Minibinder design against the regulatory protein RecX

The site on RecX from Prevotellaceae posed a problem of mixed charge. Its helices and loops presented many arginines and lysines, with acidic and aromatic side chains scattered among them, so a binder group that complemented one residue could easily repel its neighbour. All structures and outcomes here were computed, and none was measured in an assay.

Target sequence: MTKDSFSPEKLYKRAASRCAQREYCRSEWARKFIEGGLTHAEAETLLNRLEAEGYIDEARYARAFVHDKTLYDRWGRFKTRQALALKGVGSEQIEAALAEIDEEAYYDTLKSLLQAKMKSVKADSAYELQQKLIRYAAGRGFEQDLIFKVLETEILQSGYCI

Starting minibinder, 79 residues: SLEEELEDLFDDIDDLFDDFQIMEPEGFFEELAELIQAFPFTEEQWEQLLALLGKRAGSLRDEQAERRVRQIVERHRRQ

Structure prediction before any mutation:
């Protein structure tokens, strides 16, 4: 059933096999190696080997993470940045990955989210509606300037008055 | 093989806990339930799963989440 927690080569072979199935960041395998019984020095050696052999790559991980969170979870940059930072990905790789986001698609995602949210939100005034929409989009990690721009351009111009 | 499928399943469950803090709470519990119901655990394998879940759920430091995990296990083990 379980990994051999005291065999570095078994743990490495397992890690390489799993990395062929999905992307992992360095910190995820660092945890698994330590919990598998390796010392920090042993774990560092295996992590460096995984990187050298291309099984893990922090920039590739960040790009895949940003792509998946933007496309499938429809997160804004702020939330995606925070999640990658929690995973220990360096700020340079994070910002490079965020910079690859298609701005038009990102705008359209926020527009679609706000249009859909309007159908379910309950509000007694246009002001209350706007505030609820701002809070919703901010909670998904979208930039405040972009939220205001989408509301002004797509929502208020479509028939809502302040 | 079935042994490889079990090992992959335990790794998938372990990976899922790594993402607890960034997942939507209901999505986490839904995926966990899906993984558990997908495999025909023997009684021995259930004990191995319980050990994994006890360790990982305890690491969440979230007693409500721990209770939800336990409830999911109890529901599916009886099936």
């Amino acid at each position: 059933m379980t990994k051999d927690s005291f065999s570095p080569e078994k743990l490495y072979k397992r890690a390489a096999s799993r990395c062929a199935q999905r992307e992992y960041c360095r910190s995820e395998w660092a945890r698994k190696f330590i919990e598998g019984g390796l010392t920090h020095a042993e774990a560092e050696t295996l992590l460096n080997r995984l990187e050298a052999e291309g099984y893990i790559d922090e920039a590739r991980y960040a790009r895949a993470f940003v792509h998946d969170k933007t496309l499938y979870d429809r997160w804004g940059r702020f939330k995606t940045r925070q999640a990658l930072a929690l995973k220990g990905v360096g700020s340079e790789q994070i910002e490079a990955a965020l910079a690859e986001i298609d701005e038009e698609a990102y705008y359209d995602t926020l527009k679609s989210l706000l249009q859909a949210k309007m159908k379910s939100v309950k509000a007694d005034s246009a002001y209350e509606l706007q505030q609820k929409l701002i809070r919703y989009a901010a909670g998904r990690g979208f930039e405040q300037d972009l939220i205001f721009k989408v509301l002004e351009t797509e929502i208020l111009q479509s028939g809502y008055c302040i | 093989s079935l042994e490889e499928e079990l090992e992959d399943l335990f790794d998938d469950i372990d990976d899922l806990f790594d993402d607890f803090q960034i997942m939507e709470p209901e999505g986490f519990f839904e995926e966990l339930a899906e993984l558990i119901q997908a495999f025909p655990f023997t009684e021995e394998q259930w004990e191995q799963l319980l050990a994994l879940l006890g360790k990982r759920a305890g690491s969440l430091r979230d007693e409500q989440a721990e209770r939800r995990v336990r409830q999911i296990v109890e529901r599916h083990r009886r099936q």

The binder's acidic first helix lay along the target's basic residues, the following loop reached a partly hydrophobic patch, and the third helix made a few further contacts. A script chose the substitutions, always in the binder, and each candidate was made from the running best and compared with it.

The first candidate was Asp8→Glu/Asp19→Arg/Gln48→Met. Asp8 had formed salt bridges with target Arg14 and Arg18, Asp19 had paired with target Lys87 while lying near the like charge of Glu28, and Gln48 had rested against target Met1. The complex was predicted to be tighter than with the starting design. Glu8 kept the bridge to target Arg18, and Met48 made no lasting contact. Arg19, though close to target Arg22, bridged to Glu28 and hydrogen-bonded to the backbone of Glu23. Turning a repulsion into an ion pair plausibly helped, but no substitution was isolated. All three were carried forward.

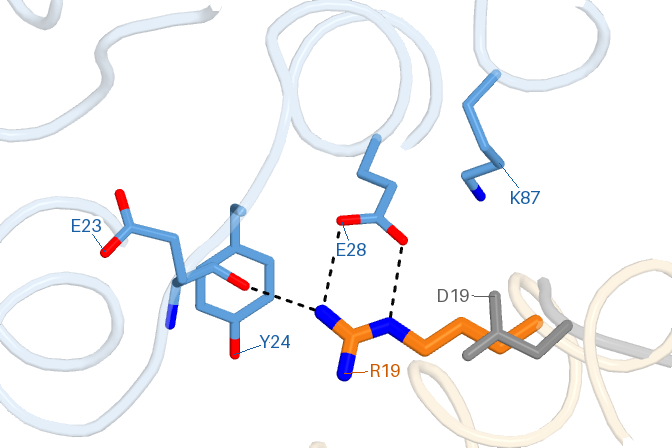
Asp19→Arg near target Glu23, Tyr24, Glu28 and Lys87, with the old side chain gray, the new one orange and the target's residues blue. These views use one predicted model apiece and draw its polar contacts as dashes; a bond that most other predictions lack is treated as absent in the text.

Next came Glu7→Gln/Arg19→Asn. In the running best, Glu7 only grazed target Arg14, while Arg19 held target Glu28 and Glu23. The bottom line was poorer predicted binding. Gln7 still grazed target Arg14, and Asn19 traded both links for a hydrogen bond to target Lys87. The likelier cause was that a short, neutral amide could not replace arginine's ion pair. The pair was dropped.

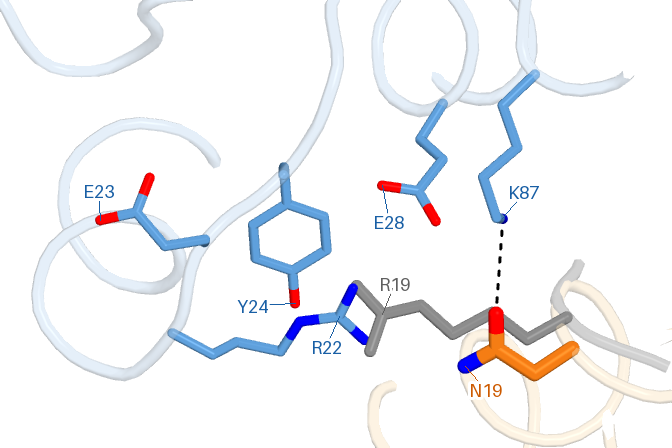
Arg19→Asn near target Arg22, Glu23, Glu28 and Lys87.

Glu8→Ser/Asp14→Ser replaced the acids paired with target Arg18 and with target Arg31 and Lys32, respectively. In the prediction, this candidate fell far short of the running best. The model could not place it reliably, so its new contacts were unknown. Serine is short and uncharged, and losing salt bridges at two points along the helix probably cost too much.

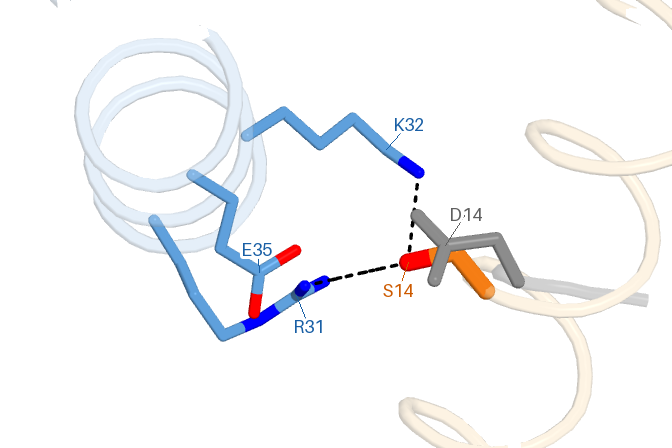
Asp14→Ser near target Arg31, Lys32 and Glu35.

Asp12→Trp/Asp15→Tyr/Glu24→Thr changed the first helix and the loop together. Asp12 and Asp15 had both bridged to target Arg18 and Arg22, with Asp15 also engaging Lys32 and Tyr24. Binder Glu24 had hydrogen-bonded to target Trp75 and paired with Arg140. According to the prediction, the variant bound far worse, and no trustworthy arrangement emerged. Aromatic rings can stack against arginine, but here they may have been poor replacements for compact, charged carboxylates.

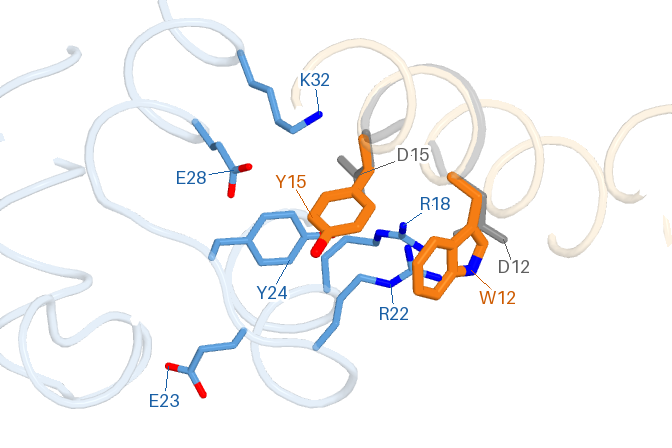
Asp15→Tyr and Asp12→Trp, overlaid on the earlier pose, near target Arg18, Arg22, Tyr24 and Lys32.

Glu7→Arg/Arg56→Trp altered a first-helix residue that brushed target Arg14 and a third-helix residue lying near the like charge of target Arg31. The pair was predicted to strengthen binding. Arg7 now sat close to target Arg14, itself positive, and Trp56 had no persistent contact. Binder Asp18 gained a bridge to target Lys87 but lost one to Lys32, and binder Asp11 let go of target Arg18. Relief of repulsion at position 56 may have helped, though the contacts did not clearly explain the gain. This became the running best.

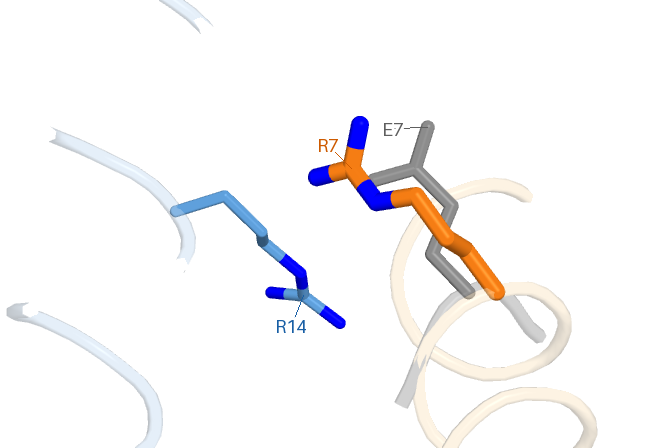
Glu7→Arg beside target Arg14.

In Asp15→Tyr/Met23→Asp, the old aspartate had bridged to target Arg18, Arg22 and Lys32 and both hydrogen-bonded to and pressed against Tyr24. Binder Met23 had only skimmed target Lys69 and Trp75. Predicted affinity fell steeply, and the binder's placement was uncertain. Tyrosine at position 15 had now appeared in two large losses, suggesting that this basic cluster needed a negative charge, although Asp23 could have contributed.

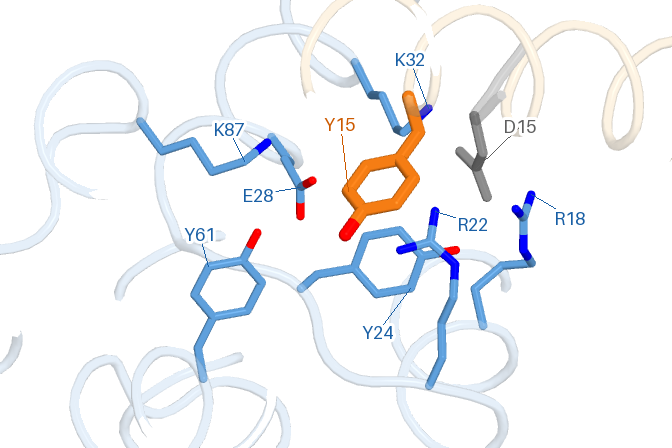
Asp15→Tyr near target Arg18, Arg22, Tyr24 and Lys32.

Ile22→Glu/Glu24→Phe reversed the polarity of two loop positions. Ile22 had nestled against target Phe65, Ala83 and Lys87, its backbone hydrogen-bonded to Lys69. Glu24 had touched target Asp73 as well as holding Trp75 and Arg140. The complex was predicted to be far weaker than with the running best, and had no dependable geometry. Putting charge on a greasy patch while removing it from a polar one probably mismatched both.

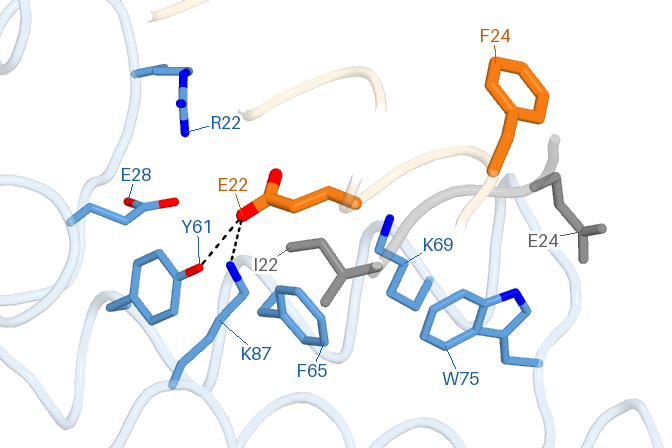
Ile22→Glu and Glu24→Phe near target Phe65, Lys69, Trp75 and Lys87.

Arg7→Glu/Glu8→Asp/Glu24→Phe restored two starting residues and changed the loop. Arg7 had lain near target Arg14, Glu8 had bridged to target Arg14 and Arg18, and Glu24 had held target Trp75 and Arg140. The result was much poorer predicted binding, without a convincing placement. Since Glu7 and Asp8 had been compatible with the starting interface, suspicion fell on Phe24, though undoing earlier substitutions may also have cost something.

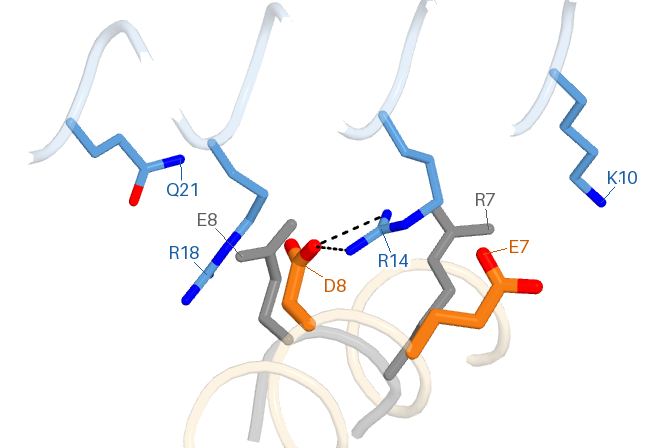
Glu8→Asp and Arg7→Glu near target Lys10, Arg14, Arg18 and Gln21.

Glu8→Ile/Lys55→Trp put hydrophobic side chains in place of Glu8, the partner of target Arg14 and Arg18, and third-helix Lys55, the partner of target Glu35. The candidate was computed to underperform the running best by a wide margin, and its position on the target was unresolved. Neither replacement could form an ion pair, and either loss might have been responsible.

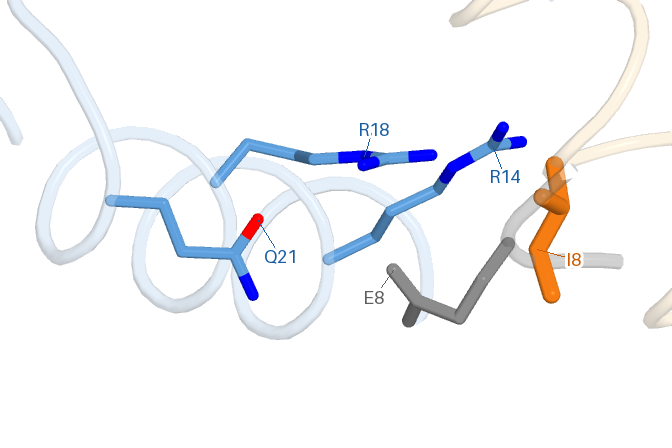
Glu8→Ile near target Arg14, Arg18 and Gln21.

Arg7→Pro/Asp11→Arg/Ile22→Val followed. Arg7 had neighboured target Arg14, Asp11 had bridged to it, and Ile22 had covered target Phe65 and Ala83. The model predicted far worse binding and settled on no clear complex. Proline tends to disrupt helices, Arg11 would have faced a like charge, and valine offers less surface than isoleucine. These possible costs could not be separated.

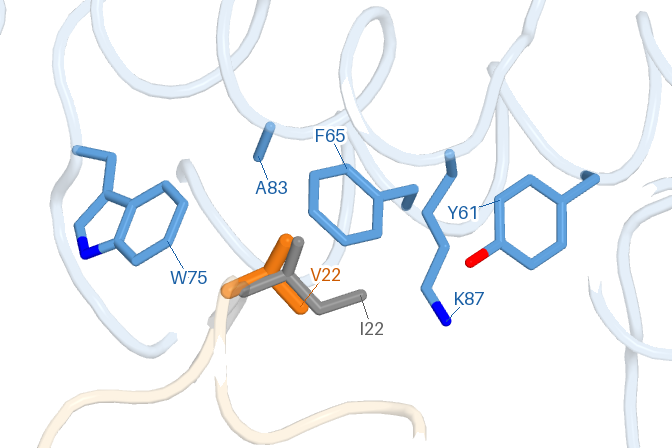
Ile22→Val, overlaid on the earlier pose, near target Tyr61, Phe65, Ala83 and Lys87.

Glu8→Thr/Glu24→Asp shortened two glutamates, the first bridging to target Arg14 and Arg18 and the second reaching target Trp75 and Arg140. The substitutions were predicted to weaken binding greatly, and left no reliable contacts to inspect. Thr8 lacked charge, like serine and isoleucine before it. Asp24 kept its charge but may have lacked reach, although the loss at position 8 could have sufficed.

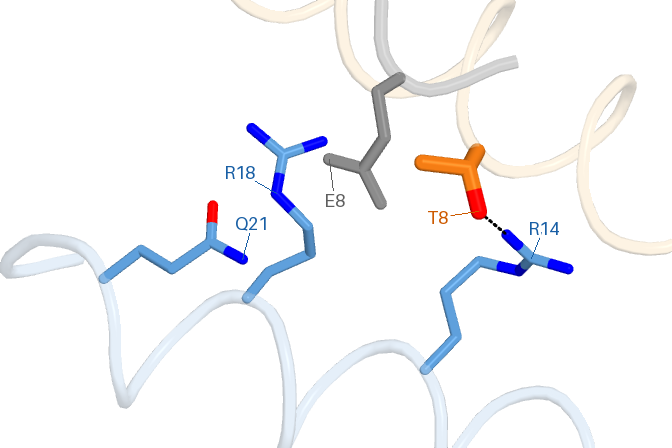
Glu8→Thr near target Arg14, Arg18 and Gln21.

In Asp11→Glu/Asp12→Asn/Ile22→Glu, Asp11 had paired with target Arg14, Asp12 with target Arg18 and Arg22, and Ile22 had lain against target Phe65 and Ala83. Predicted affinity dropped sharply, with the binding arrangement left in doubt. Glu11 preserved its charge, so neutralising position 12 and charging position 22 seemed the likelier causes.

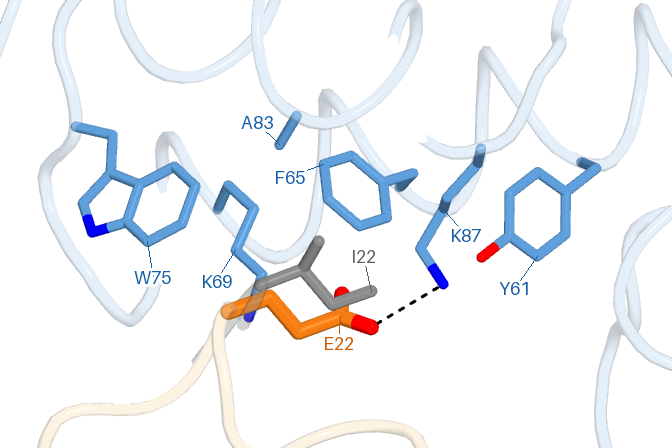
Ile22→Glu near target Phe65, Lys69, Ala83 and Lys87.

Asp15→Trp/Asp18→Thr/Glu24→Ile removed three acids. Asp15 had engaged target Arg18, Arg22, Tyr24 and Lys32; Asp18 had bridged to target Arg31 and Lys87 despite nearby Glu28; and Glu24 had held target Trp75 and Arg140. The modelled complex was far weaker than that of the running best and could not be positioned with confidence. Stripping so many ion pairs probably explained this, without showing which mattered most.

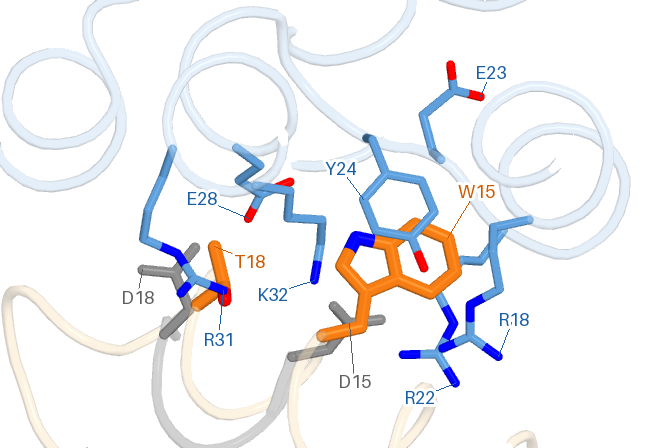
Asp15→Trp and Asp18→Thr, overlaid on the earlier pose, near target Arg18, Arg22, Tyr24, Arg31 and Lys32.

Ile22→Glu/Gln45→Glu combined the loop residue lying on target Phe65, Ala83 and Lys87 with a third-helix residue that had no regular target contact. The outcome was much poorer predicted binding. Glu22 still touched target Phe65, kept its backbone bond to Lys69 and gained a salt bridge to Lys87, but it lost Ala83 and approached the like charge of Glu28. Binder Asp18 lost its links to target Lys87, and binder Glu8 its bridge to target Arg14. Glu45 stayed clear of the target, making position 22 the likelier cause. Its new bridge apparently displaced an existing one while sacrificing hydrophobic packing.

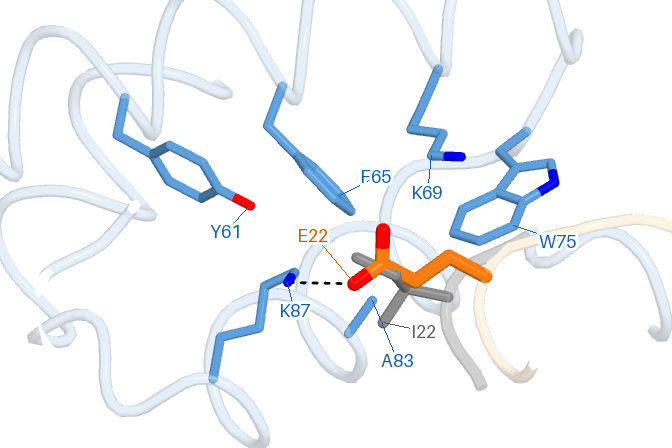
Ile22→Glu near target Tyr61, Phe65, Ala83 and Lys87.

Asp14→Gln/Arg19→Gln neutralised one charge of each sign. Binder Asp14 had bridged to target Arg31 and Lys32, near Glu35, and Arg19 had held target Glu28 and the Glu23 backbone. The prediction put this candidate far below the running best and gave it no secure placement. As with Ser14 and Asn19 earlier, hydrogen-bonding groups seemed unable to stand in for full charges.

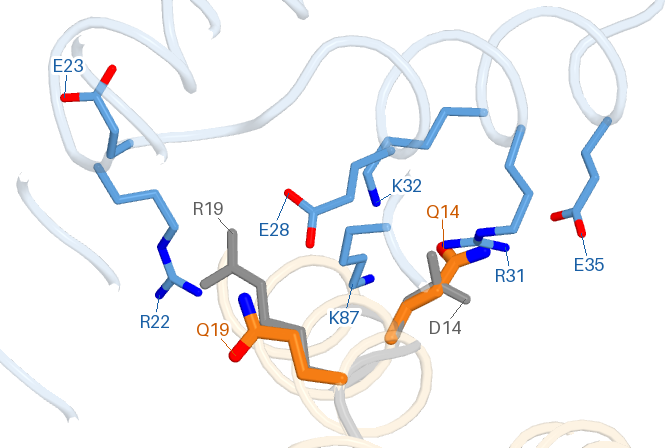
Arg19→Gln and Asp14→Gln, overlaid on the earlier pose, near target Glu23, Glu28, Arg31 and Lys32.

Glu8→Ile/Asp11→Trp/Lys55→Arg changed both acids paired with target Arg14, of which Glu8 also held Arg18, along with the lysine paired with target Glu35. By the prediction, it bound far worse, with no credible docking arrangement. Arg55 retained a positive charge, so leaving target Arg14 without its acidic partners was the more plausible cause.

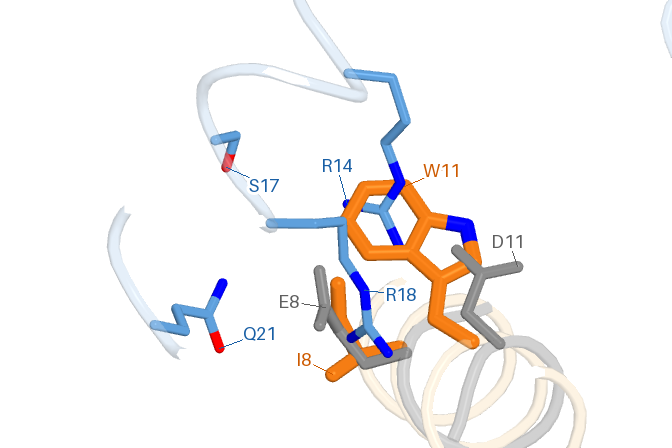
Asp11→Trp and Glu8→Ile, overlaid on the earlier pose, near target Arg14, Ser17, Arg18 and Gln21.

The overall best was the fifth candidate, carrying Glu7→Arg/Asp8→Glu/Asp19→Arg/Gln48→Met/Arg56→Trp. It was predicted to bind far better than the starting design, with a confidently modelled interface.

Final sequence: SLEEELRELFDDIDDLFDRFQIMEPEGFFEELAELIQAFPFTEEQWEMLLALLGKWAGSLRDEQAERRVRQIVERHRRQ

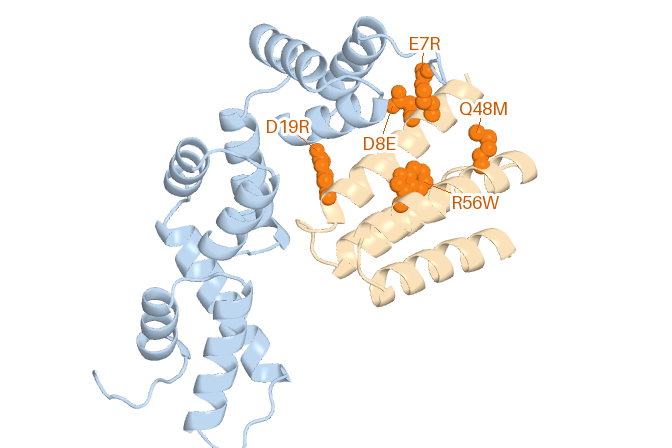
The whole final complex, with the target pale blue, the binder pale orange and side chains that differ from the start as orange spheres.

The predictions favored charges matched to their local partners, though substitutions always came in groups and each preference remained an inference. On the first helix, they favored acids at binder positions 8, 11 and 12 against target Arg14, Arg18 and Arg22, Asp15 among target Arg18, Arg22, Tyr24 and Lys32, and acids at 14 and 18 against target Arg31, Lys32 and Lys87. Binder position 19 was the exception, where a long, positive arginine suited target Glu28 and the Glu23 backbone. In the loop, they favored hydrophobic Ile22 on target Phe65 and Ala83, and Glu24 reaching target Trp75 and Arg140. Binder Lys55 supplied a partner for target Glu35, while the contributions of Arg7, Met48 and Trp56 remained unclear. The changes to avoid, by these predictions, were neutral or bulky replacements for the paired acids, an amide at position 19, an acid at position 22, and shorter or uncharged side chains at position 24.